Interviewer: How does a nanobody grip a helical surface where exposed leucines lie beside clustered arginines and a couple of glutamates? That is the problem posed by this target, a primosomal replication protein PriB/PriC domain protein.

Target: MTTAATMVAEYTKAELAVLAGKTITFQGRSMSMENLQEIRAGRREWEARAAQQARMASCRPSIGGMSFSVASFGDR

Starting nanobody: QLQLVESGGGLVQAGGSLRLSCTASGSVDLMGWFRQGPGKEREFVAYILWESGTTYYADSVKGRFTISRDNAKNTLYLQMNSLKSEDTAVYYCAADPGSPGADYVWGKGTRVTVSS

Designer: It has to accommodate grease and charge side by side. Every structure and change in binding here is computed, not measured. Numbering runs sequentially along each chain, without an antibody scheme, and each round builds on the baseline, the best design so far.

Interviewer: What does G98A do?

Designer: It is predicted to be about neutral, so the baseline stays. Gly98 grazes target Arg44, while alanine makes no steady contact, although the binder's neighboring Pro97 gains a backbone hydrogen bond to that arginine.

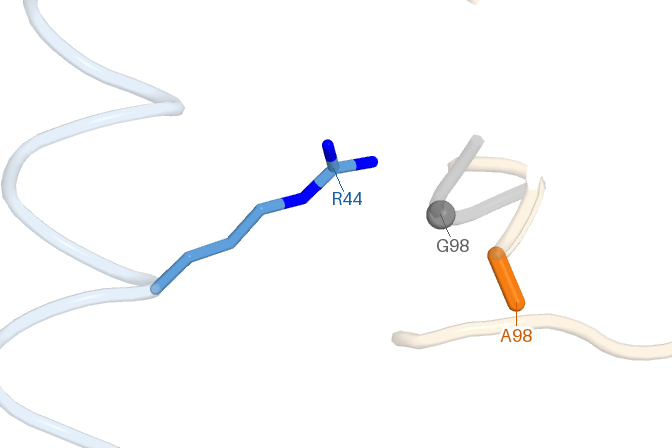
G98A near target Arg44, with the old side chain gray, the new one orange and target residues blue. The close-ups each come from a single predicted structure, whose polar contacts are dashed; the discussion ignores those that don't recur across predictions.

Interviewer: And D96I/D103N?

Designer: That pair is expected to hurt. Asp96 forms salt bridges with target Arg40, Arg43 and Arg44, while Asp103 only brushes the surface. The variant has no reliable modelled placement. Losing two negative charges near arginines is a plausible cause, but neither swap is isolated.

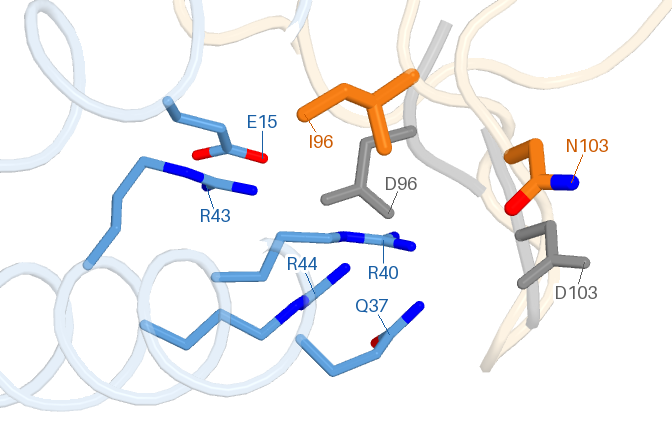
D96I/D103N with target Glu15, Gln37, Arg40, Arg43 and Arg44.

Interviewer: What about L30A/S99D?

Designer: A predicted gain, and both swaps carry forward. Leu30 rests against target Arg43, which alanine hardly reaches. Asp99, like the serine before it, only skims target Arg40. Elsewhere, binder Tyr47 gains a hydrogen bond to target Glu15, and binder Tyr56 settles against target Thr12. Less bulk, more negative charge or both may be responsible.

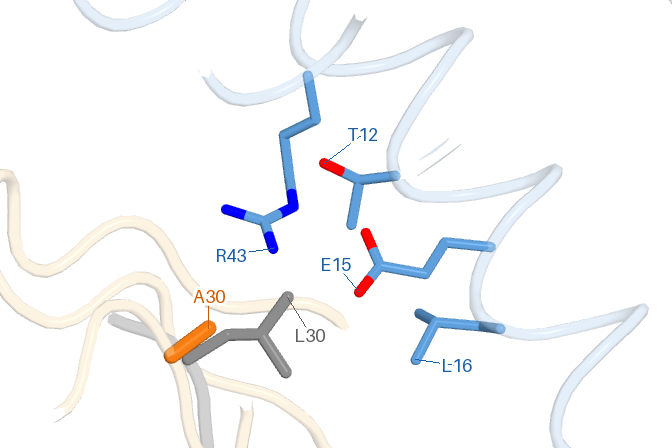
L30A with target Thr12, Glu15, Leu16 and Arg43.

Interviewer: How does L49Q fare?

Designer: It is predicted to stabilize the complex and joins the baseline. Both side chains lightly touch target Thr12, Arg43 and Glu47, and binder Tyr47 loses its new hydrogen bond. The contacts don't explain this gain.

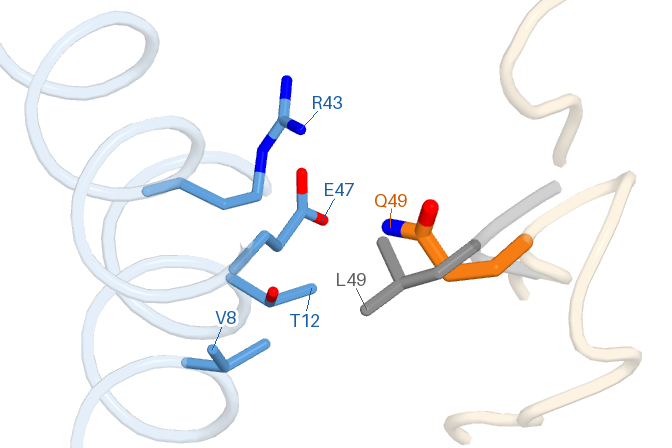
L49Q with target Val8, Thr12, Arg43 and Glu47.

Interviewer: What happens with E51S/G98A/D103P?

Designer: A predicted loss, so none is kept. Position 51 has no steady contact either way. Ala98 gains a backbone hydrogen bond to target Arg44, while Pro103 gives up the aspartate's hydrogen bond to target Gln37. The cost can't be assigned to one swap.

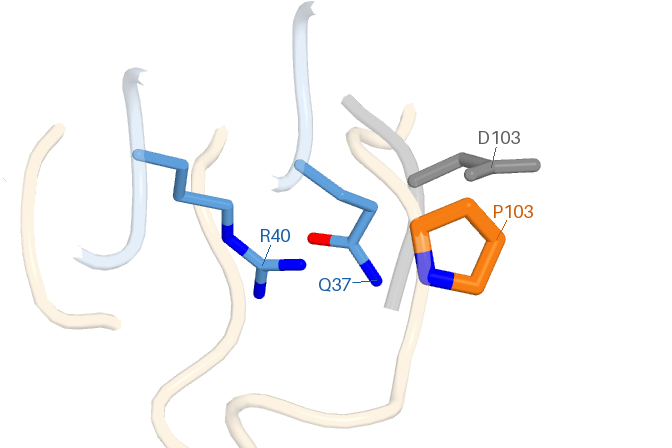
D103P with target Gln37 and Arg40.

Interviewer: And Q49L/G98A/D103P?

Designer: This combination is expected to help and becomes the baseline. The restored Leu49 now packs against target Arg43 and Glu47, which glutamine only grazes. Ala98 again bonds through its backbone to target Arg44, and Pro103 makes only glancing contact. Binder Asp29 also picks up a salt bridge to Arg44.

The previous round shares two of these swaps, so the difference lies in restoring Leu49, keeping Glu51 or both. Since glutamine does better earlier, the preference at 49 may depend on the loop carrying 98 and 103.

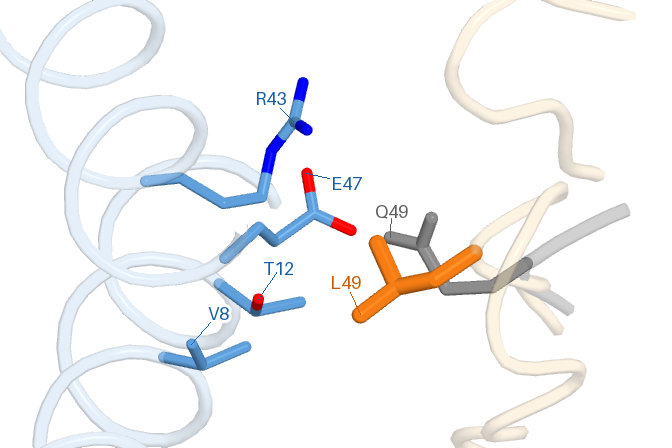
Q49L with target Val8, Thr12, Arg43 and Glu47.

Interviewer: What does D96Y do?

Designer: It is predicted to destabilize the complex severely. Tyrosine lies against target Glu15, Leu36 and Arg40 and hydrogen-bonds to the Leu36 backbone, but the aspartate's salt bridges are gone. This single swap suggests that pairing with the arginine cluster outweighs extra packing, even though aspartate sits near the like-charged Glu15.

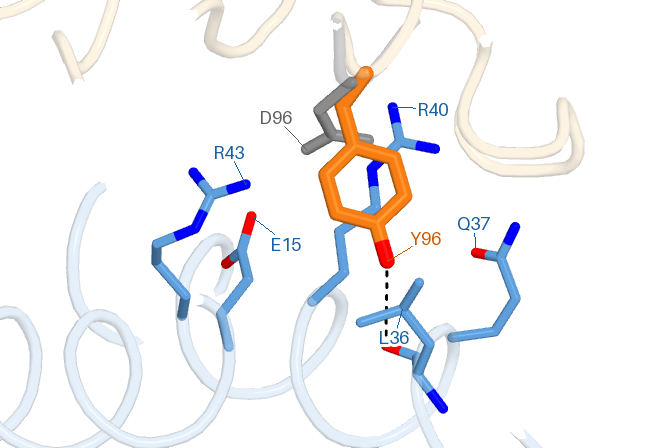
D96Y with target Glu15, Leu36, Arg40 and Arg43, the old binder laid onto the new pose.

Interviewer: How about P97D/A98L/Y104E?

Designer: That is expected to hurt. Tyr104 hydrogen-bonds to target Glu15 and packs against it, Leu19, Leu36 and Arg40. Glutamate instead lies against target Met33 and Leu36. Position 97 loses its backbone bond to target Arg40, and position 98 its bond to target Arg44. Extra negative charge apparently doesn't compensate.

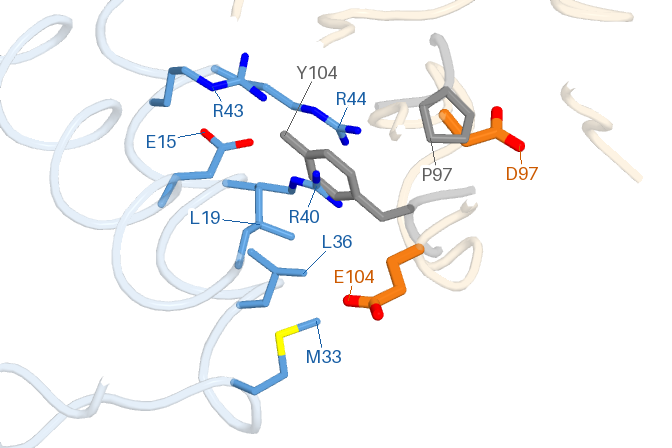
Y104E and P97D with target Glu15, Leu19, Met33, Leu36, Arg40 and Arg44.

Interviewer: And P103F?

Designer: A predicted loss. Phenylalanine packs against target Gln37, which proline merely brushes, so more contact is no guarantee. Proline's restricted backbone may help shape the loop.

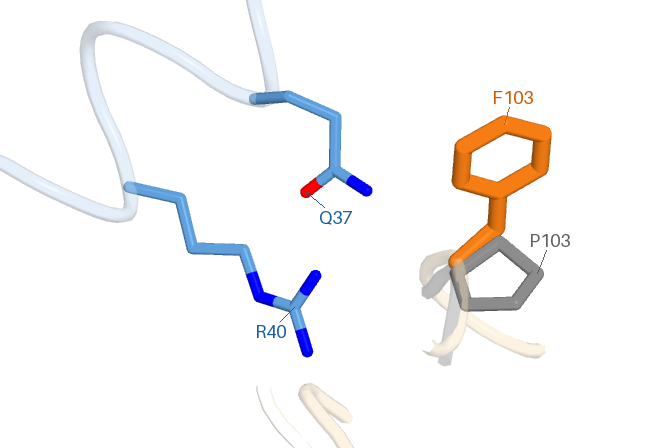
P103F with target Gln37 and Arg40.

Interviewer: What comes of L49V?

Designer: It is expected to hurt badly. Leucine rests on target Arg43 and Glu47, whereas valine holds no steady contact. Reach probably matters: valine is shorter than both leucine and glutamine, and it branches closer to the backbone.

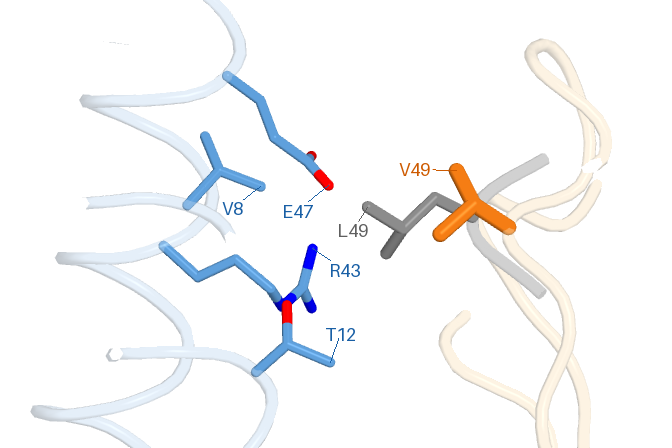
L49V with target Val8, Thr12, Arg43 and Glu47.

Interviewer: What about D29S/P103T?

Designer: The pair is predicted to destabilize the complex. Serine trades Asp29's salt bridge and packing with target Arg44 for a hydrogen bond to target Arg43, and Thr103 loses proline's light contacts. Lost charge pairing or a looser loop could outweigh moving an acid away from target Glu47.

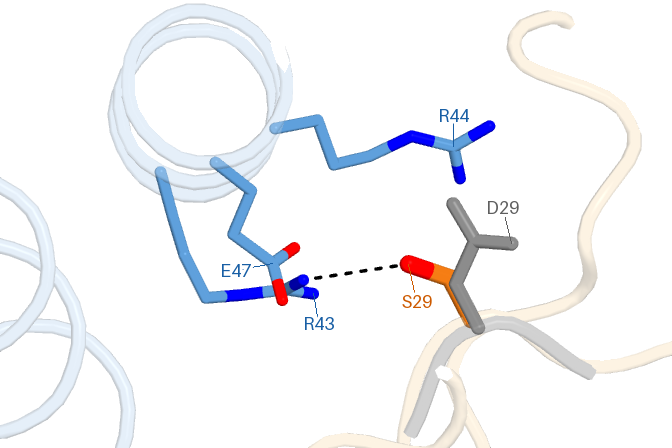
D29S with target Arg43, Arg44 and Glu47.

Interviewer: And D29W/D96Q/Y104W?

Designer: A large predicted loss. The swaps remove two acids that pair with the target's arginines, along with the tyrosine that bonds to target Glu15. The variant cannot be placed with confidence, so its contacts are unknown.

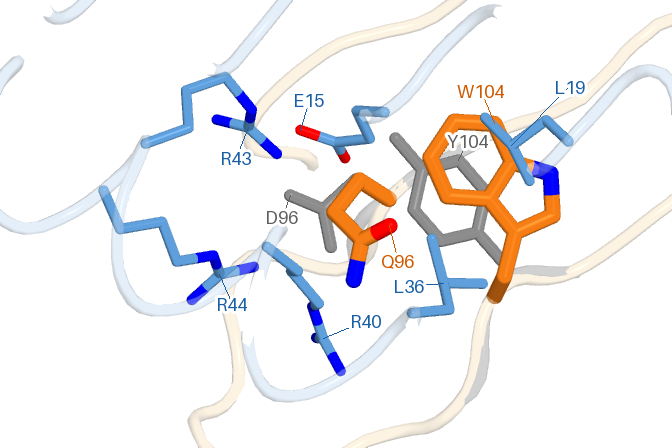
Y104W and D96Q with target Glu15, Leu19, Arg40, Arg43 and Arg44, the variant laid onto the earlier design's pose.

Interviewer: How does L49Y/D96G fare?

Designer: It is predicted to destabilize the complex greatly. Tyr49 keeps leucine's packing partners and adds a hydrogen bond to target Thr12, but Gly96 has no side chain to bridge the arginines. Given D96Y, the missing aspartate is the likelier cause, though tyrosine's bulk may contribute.

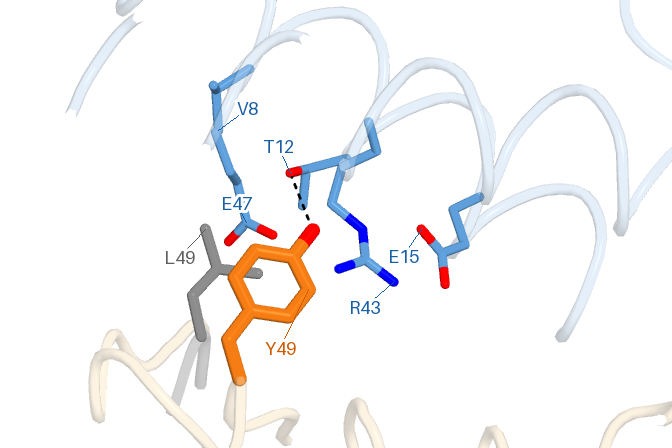
L49Y with target Thr12, Arg43 and Glu47.

Interviewer: What does A102W do?

Designer: It is expected to hurt. Either residue makes a backbone hydrogen bond to target Arg40, so the large ring adds nothing evident. Meanwhile binder Leu49 loses its packing against target Arg43 and Glu47, suggesting that the bulk shifts the fit.

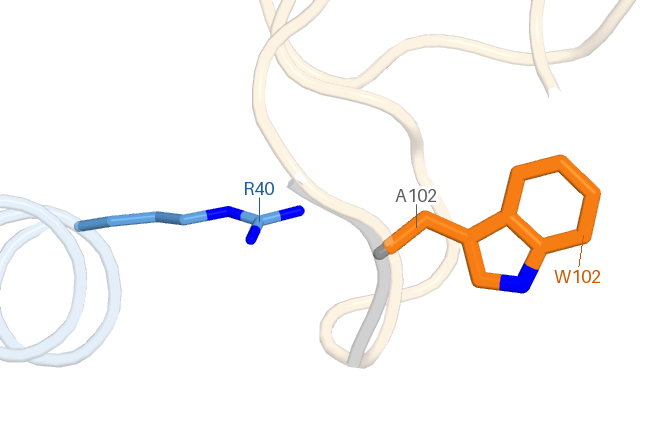
A102W with target Arg40.

Interviewer: And A98L/Y104A?

Designer: The predicted loss is large. Ala104 scarcely reaches target Leu19, Leu36 and Arg40, which tyrosine covers, and the hydrogen bond to target Glu15 disappears. Leu98 loses the backbone bond to target Arg44. The missing ring probably matters, but the two swaps aren't separated.

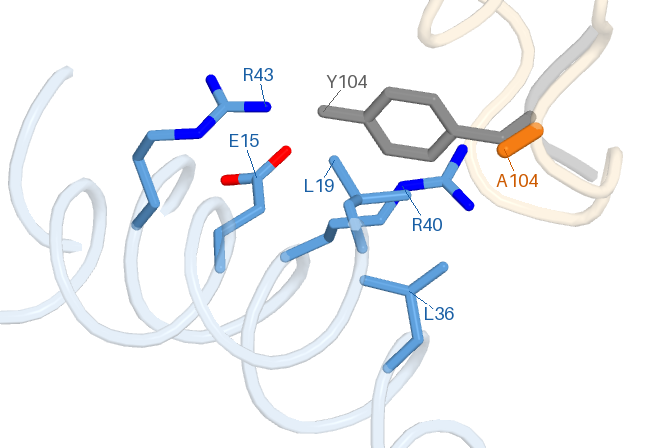
Y104A with target Glu15, Leu19, Leu36 and Arg40.

Interviewer: What about A30Q?

Designer: It is expected to hurt sharply. Alanine only grazes target Arg43, while glutamine packs against it and hydrogen-bonds to both it and target Glu15. Yet binder Leu49 loses its packing, and binder Tyr47 comes off target Thr12. A longer side chain here seems to disturb its neighbors, consistent with the earlier gain involving L30A.

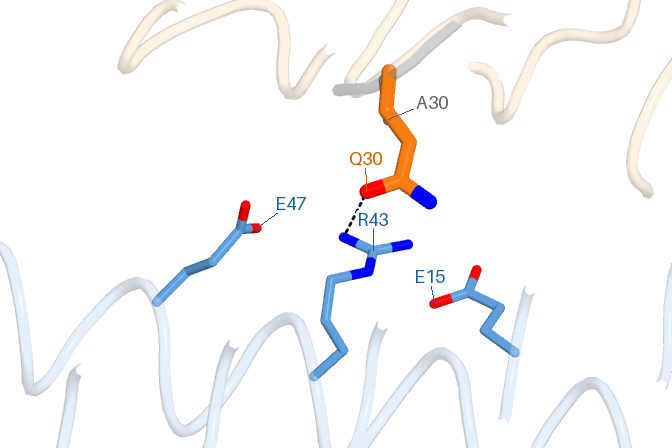
A30Q with target Glu15, Arg43 and Glu47.

Interviewer: Which design is best overall?

Designer: The baseline from the Q49L/G98A/D103P round. It differs from the start by L30A/G98A/S99D/D103P, a large predicted gain, and its interface is modelled with confidence.

Its sequence: QLQLVESGGGLVQAGGSLRLSCTASGSVDAMGWFRQGPGKEREFVAYILWESGTTYYADSVKGRFTISRDNAKNTLYLQMNSLKSEDTAVYYCAADPADPGAPYVWGKGTRVTVSS

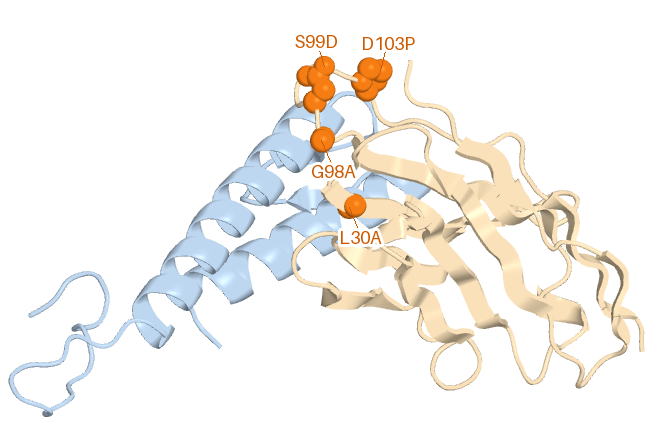
The whole final complex, target pale blue and binder pale orange, with side chains that differ from the start as orange spheres.

Interviewer: So what does this target want from a binder?

Designer: The predictions favor well-placed acids, above all binder Asp96 facing target Arg40, Arg43 and Arg44, probably supported by binder Asp29. The binder's loop from Pro97 to Ala102 adds backbone hydrogen bonds to Arg40 and Arg44.

They also favor binder Tyr104, whose ring covers the target's leucines while it bonds to target Glu15, although it is never swapped alone. Binder Phe34, Phe44, Tyr47, Tyr56 and Trp106 cover the patch around target Leu16 and Leu19, but no round tests them.

Around that core, the predictions prefer a small residue at binder position 30, leucine's reach at 49, alanine at 102 and proline over phenylalanine at 103. They argue against removing the charge at 96, shortening 49, or adding bulk at 30 or 102, even when a larger side chain makes new contacts of its own.